Nanobody design against a GCN5-related N-acetyltransferase

Target, a GCN5-related N-acetyltransferase from the Terrabacteria group: MLENFFDVRKKVFVEEQGVHLQNEIDQYEYNSIHIVGYIDKNSPFATARIRSINNYTGKVERLAVLKRYRGLNYGQNLMKTIEIITRENDYNELTMHAQVQAQDFYSKLGYTPHSNYFFEENIKHIIMKKFL

Starting nanobody, numbered sequentially along the chain: QVQLQESGGGLVQPGGSLRLSCAASGDFDSMKSVGWYRQAPGHQRELVAVKNDEGIIIYTESVKGRFTISRDNARKMVYLQMNSLKPEDTAVYYCNAAKAPPNSPSGARGRYWGQGTQVTVSS

In silico complex, binder last:
């Protein structure tokens, strides 16, 4: 499962989006909840990392959906399930540094912008938040 | 309303297997997700597995292909098959079901927990 987790992240962020591998792995890897999403027992389709940034806010990081599963509502369903998990862990809010090209996806799920645009790894981002 | 009751916990050696069962009563078929969480002494409750009503399954990485969640709506059961058990899997395991999406005005309503079953993995 850890191998599937890094494989999905590598395919999306390193190979597809050009993020340098050394910047993809950081100091929070071992202090975070790593999740793998499956369509069935043997079909991993997505990964994410969930990190607590304070007692009531969780941060979704490294959300990746394999290209062949995009556009089929799997990303929406993954995010809705992550929101349930986060609420069941007693967090009241989810946040992320959303790539701007994904802003509409998060807006349709009820997230709202909470920053100006900024660059990470030469990709434009915006902070988005949703109360749970 | 849903009531959940876990069973199947016990003492097992490292490398062993257990199957946890969660019997549900009430309006189980309308639940948007079912899941298993665990809590070791001195730790916060942590995710093990969640399955939503559209078939998406999420596992925490630490159970790395060793655990399998399943749901049987006809019998109103949730299962957790646990293989290759390790001492760090020792915890009280809680069955969970959730009815409402997170943007519900009453986010605390529609969240159901069982009383827990102890799993102890000891050499």

All structures and binding outcomes here were computed, not measured.

Round 1. Against the target, the binder with Ile56→Tyr and Ile57→Gln in CDR2 was predicted to perform far worse than the starting design, which remained the template. Ile56 had rested on target Phe45, and Ile57 had shared a backbone hydrogen bond with target Tyr38. The variant could not be placed reliably, so its contacts offered no explanation.

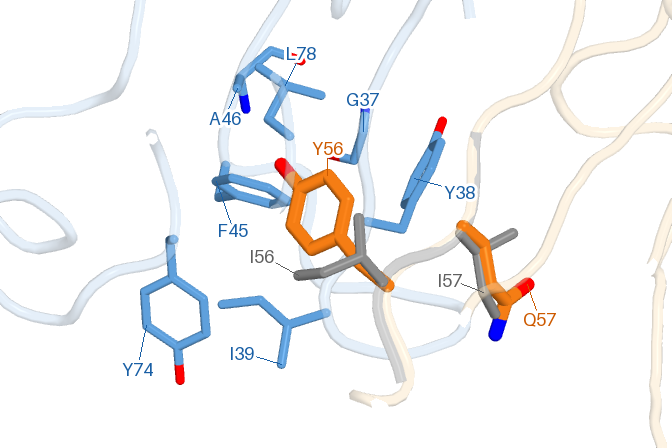
Ile56→Tyr and Ile57→Gln overlaid on the earlier pose near target Tyr38 and Phe45, with old side chains gray, new ones orange and target residues blue. Here and below, any dashes link polar atoms that lie close in one sampled model; only those that persist from model to model count as bonds in the text.

Round 2. The variant with Asn52→Gln in CDR2 and Asn96→Glu in CDR3 was predicted to lose much of its affinity and was dropped. The asparagines had hydrogen-bonded to target Thr81 and Glu88, respectively. No dependable complex emerged. Repulsion between the new glutamate and target Glu88 was a plausible cause, but neither swap was tested alone.

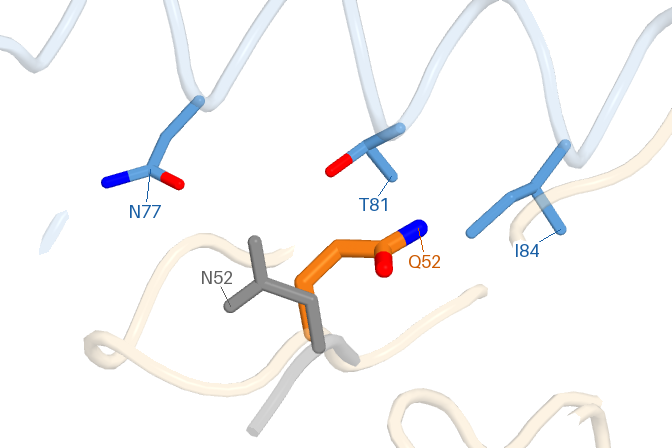
Asn52→Gln overlaid on the earlier pose, beside target Asn77, Thr81 and Ile84.

Round 3. Under Val50→Ile in CDR2 and Asn103→Gly in CDR3, predicted affinity fell sharply, and the template stood. Ile50 kept valine's contacts with target Thr81 and Ile85 and added Ile84, while position 103 only grazed the target in either form. Binder Ala100 lost its backbone hydrogen bond to target Arg87. Crowding against the target helix or a more flexible CDR3 may have been responsible.

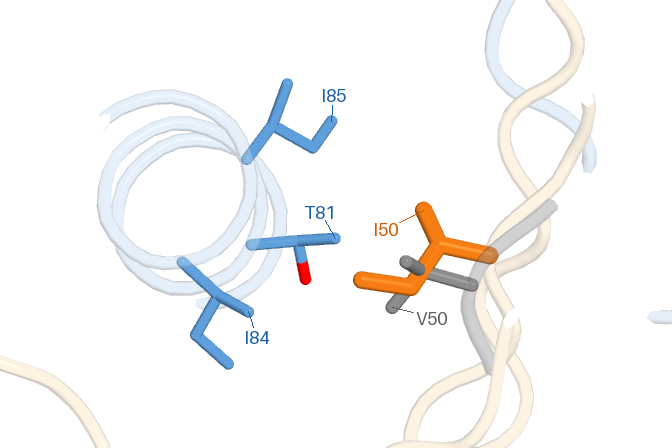
Val50→Ile beside target Thr81, Ile84 and Ile85.

Round 4. Here Ile58→Val in CDR2 and Ser106→Arg in CDR3 raised predicted binding, and both entered the template. The smaller valine kept target Ile35 and Ile85 but gave up Leu78 and Thr81. Position 106 had no lasting contact before or after, and binder Pro102 lost target Leu132. These contacts did not explain the gain.

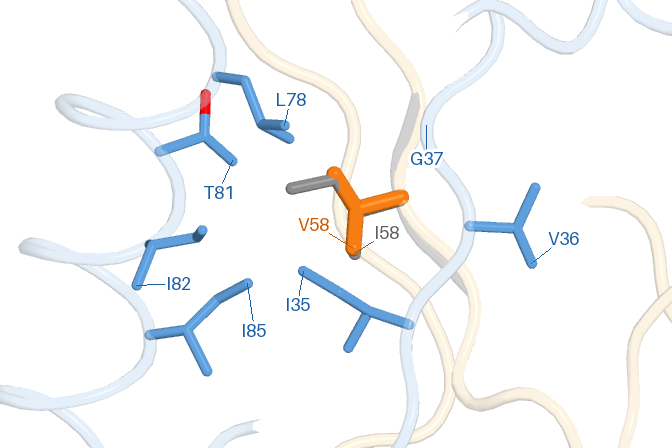
Ile58→Val among target Ile35, Leu78, Thr81 and Ile85.

Round 5. For the variant with Ser33→Leu in CDR1 and Arg109→Tyr in CDR3, expected binding was on par with the template's, and neither swap was kept. Leu33 added target Thr81 to serine's contact with Ile84. Where Arg109 had only brushed target Arg87, Tyr109 lay against Arg87 and Glu88 and hydrogen-bonded to the latter. Other contacts appeared too, but binder Val50 and Arg111 stopped packing against target Thr81 and Arg87, respectively, perhaps offsetting the gains.

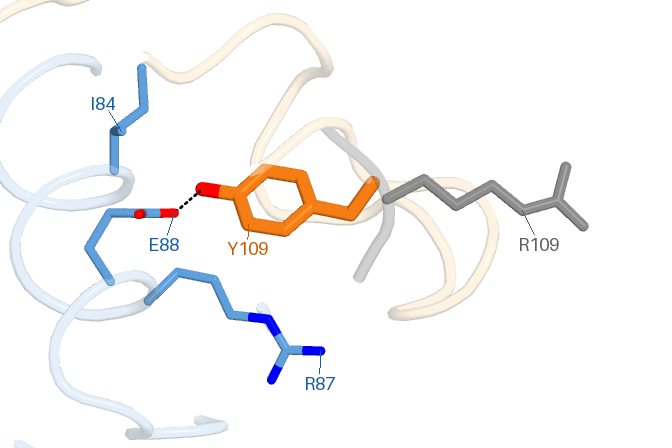
Arg109→Tyr beside target Ile84, Arg87 and Glu88.

Round 6. The computed effect of Ala98→Val and Arg109→Glu, both in CDR3, was favorable, and the pair joined the template. Ala98 had scarcely reached the target helix, whereas valine settled against its Ile84 and Glu88. Binder Pro102 gained target Glu83, Ile84 and Arg87, although binder Ser33 lost Ile84. Glu109 made no stable contact. Closer packing on the helix seemed the likeliest reason, though the charge reversal could have contributed.

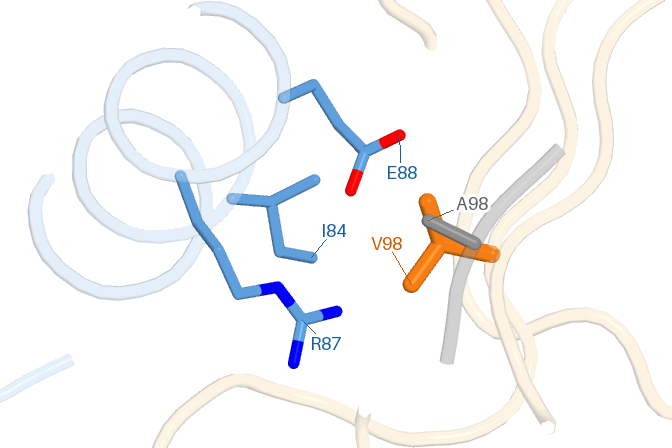
Ala98→Val beside target Ile84, Arg87 and Glu88.

Round 7. Against the target, the Ile57→Pro and Asn103→Lys form was predicted to perform far worse than the template and was set aside. Pro57 retained a backbone hydrogen bond with target Tyr38, while Lys103 lost asparagine's faint contacts with target Arg87, Phe131 and Leu132. Despite some gains elsewhere, binder Val58 came off target Ile85, Val98 came off Ile84, and Arg45 lost its bond to the Glu88 backbone. Proline, being rigid and lacking an amide hydrogen, may have distorted the strand pairing.

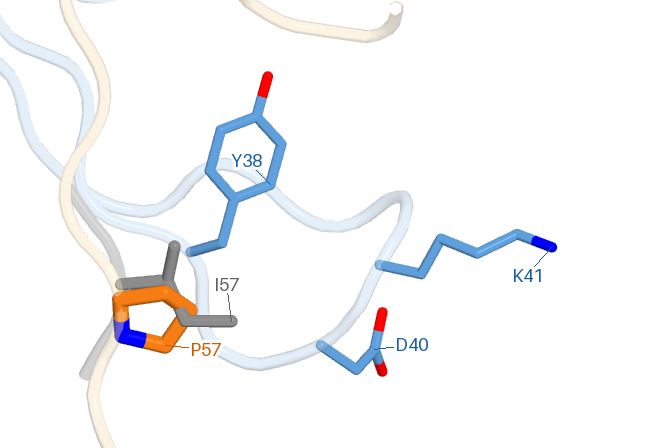
Ile57→Pro beside target Tyr38, Asp40 and Lys41.

Round 8. The Ser33→Ala and Ile57→Met variant was predicted to gain affinity and became the template. Ala33 packed against target Ile84, which serine had only skimmed. Met57 preserved the backbone bond to target Tyr38 and laid its longer, flexible side chain against Tyr38 and Asp40. The added packing apparently outweighed a lost hydrogen bond from binder Thr60 to the target His34 backbone, though neither swap could be credited alone.

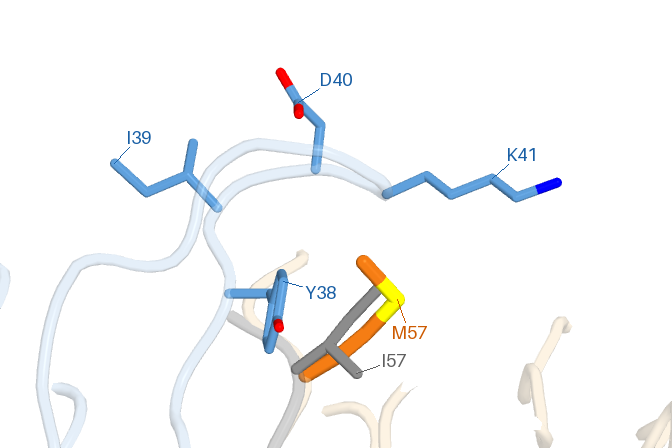
Ile57→Met beside target Tyr38, Ile39 and Asp40.

Round 9. Under Val58→Met and the CDR3 swap Ala100→Gln, modelled affinity moved downward, leaving the template unchanged. In this template Val58 touched target Ile35, Thr81 and Ile85. Methionine added Leu78 and Ile82 but lost Ile85. Gln100, unlike alanine, made a backbone hydrogen bond to target Arg87, as did binder Pro101, while binder Glu54 lost target Asn77. The bulkier residue at 58 may have displaced CDR2.

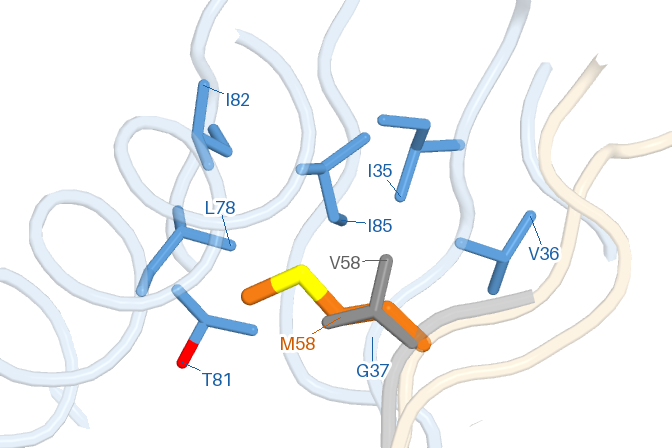
Val58→Met among target Ile35, Leu78, Ile82 and Ile85.

Round 10. Here Met57→Arg and the CDR3 swap Pro102→Gln lowered predicted binding and were discarded. Arg57 held the backbone bond to target Tyr38 but lost methionine's packing on Tyr38 and Asp40. Pro102 had nestled among target Glu83, Ile84, Arg87 and Leu132, whereas glutamine only grazed Arg87. Both polar replacements gave up packing, which probably explained the decline.

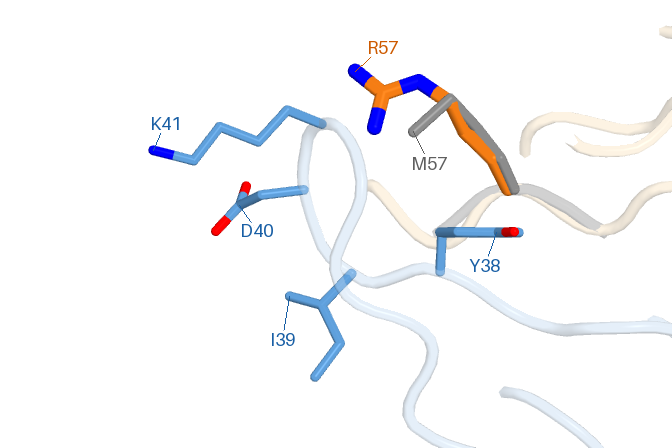
Met57→Arg beside target Tyr38, Asp40 and Lys41.

Round 11. For the variant with Glu54→Tyr in CDR2 and Val98→Met, binding was expected to be weaker than the template's, so neither was retained. Tyr54 kept target Asn77, added Asn73 and Tyr74, and hydrogen-bonded to the Leu72 backbone. Met98 kept target Ile84 but traded Glu88 for Arg87. Binder Asn96 lost its hydrogen bond and packing with target Glu88, and binder Arg45 lost its salt bridge to Asp90. The longer methionine may have disturbed this polar network.

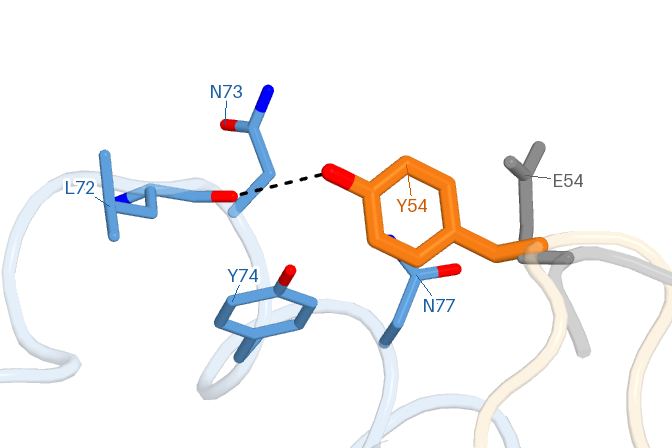
Glu54→Tyr beside target Leu72, Asn73, Tyr74 and Asn77.

Round 12. The computed effect of Glu54→Tyr with Val58→Pro was strongly unfavorable, and the template stayed. The original residues had touched the target helix, with Val58 also reaching Ile35, but the variant had no trustworthy placement. Because Tyr54 had allowed a defined complex in round 11, suspicion fell on proline, sitting between the strand-pairing binder residues Met57 and Tyr59.

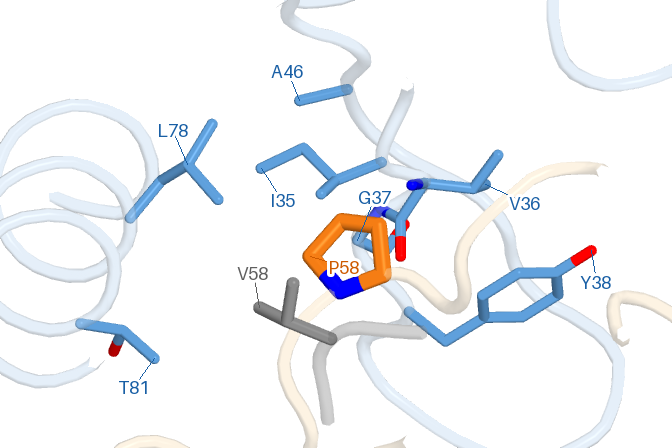
Val58→Pro overlaid on the earlier pose, near target Ile35, Val36 and Tyr38.

Round 13. Against the target, the Glu54→Gly and Met57→Pro form was predicted to fare far worse than the template and was dropped. The swaps replaced side chains that had touched target Asn77, Tyr38 and Asp40, and no reliable binding mode was found. Together with round 7, this suggested that proline suited position 57 poorly, though glycine could also have loosened CDR2.

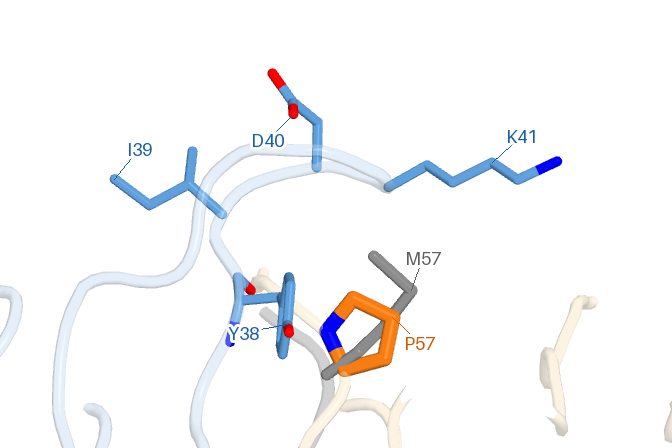
Met57→Pro overlaid on the earlier pose, near target Tyr38 and Asp40.

Round 14. The Ile56→Tyr and Val58→Ile variant was predicted to lose affinity and was not carried forward. Tyr56 kept target Tyr74 and Asn77 but lost Phe45. Ile58 regained target Leu78, while binder Glu54 lost Asn77. The result agreed with rounds 1 and 4, hinting that extra bulk at these positions seated CDR2 less well.

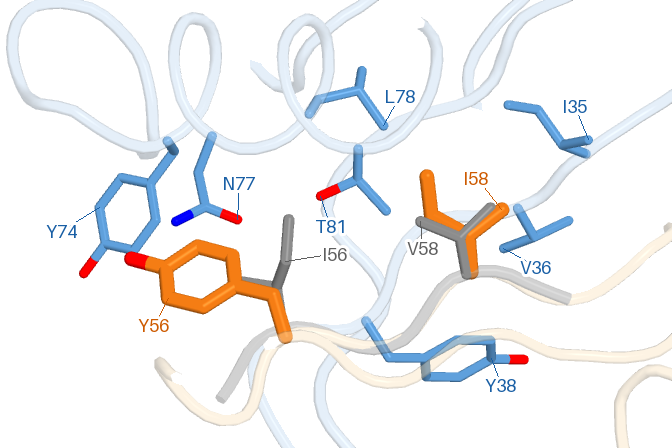
Val58→Ile and Ile56→Tyr near target Ile35, Tyr74, Asn77 and Leu78.

Round 15. Under Val58→Ala and Asn103→Gln, predicted affinity declined, and the template was retained. Alanine hardly reached target Ile35, Thr81 and Ile85, against which valine had packed, and Gln103 lost asparagine's hydrogen bond to the target Phe131 backbone. Binder Leu47 picked up Ile35, but Glu54 again lost Asn77. An underfilled pocket, the missing bond or both could have accounted for the drop.

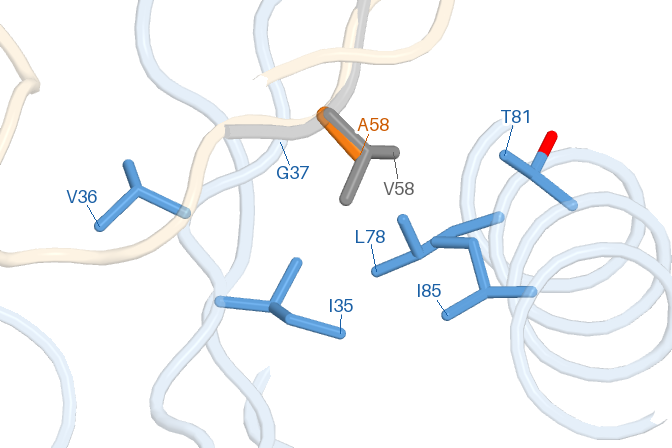
Val58→Ala among target Ile35, Thr81 and Ile85.

The best design was the template from round 8, carrying Ser33→Ala, Ile57→Met, Ile58→Val, Ala98→Val, Ser106→Arg and Arg109→Glu. It was predicted to bind far better than the starting nanobody, with a confidently modelled interface.

Final sequence: QVQLQESGGGLVQPGGSLRLSCAASGDFDSMKAVGWYRQAPGHQRELVAVKNDEGIMVYTESVKGRFTISRDNARKMVYLQMNSLKPEDTAVYYCNAVKAPPNSPRGAEGRYWGQGTQVTVSS

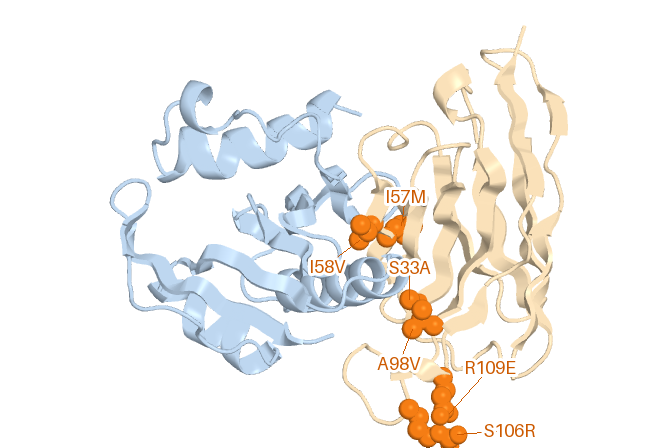
The final complex, with the target pale blue, the binder pale orange and side chains that differ from the start as orange spheres.

The predictions favored a binder that paired with an edge strand of the target and covered the neighboring helix. The backbones of binder Met57, Tyr59 and Glu61 bonded to target Tyr38, Val36 and His34. Around this pairing, the preferred side chains were hydrophobic and closely sized: isoleucine at 56, methionine at 57, and valine at 50 and 58. Compact Ala33, Val98 and Pro102 covered target Ile84. Polar anchors completed the interface, with Asn52 bonding to target Thr81, Asn103 to the Phe131 backbone, and Arg45, Asn96, Arg111 and Trp113 to the acidic patch of Glu88 and Asp90.

Since swaps came in pairs, single-position preferences remained inferences. The predictions disfavored proline at 57 or 58, tyrosine at 56, residues larger or smaller than valine at 58, methionine at 98, replacement of Pro102 or Asn103, and an acid at 96 facing target Glu88. They favored preserving the strand pairing and polar anchors over adding contacts with bulkier side chains.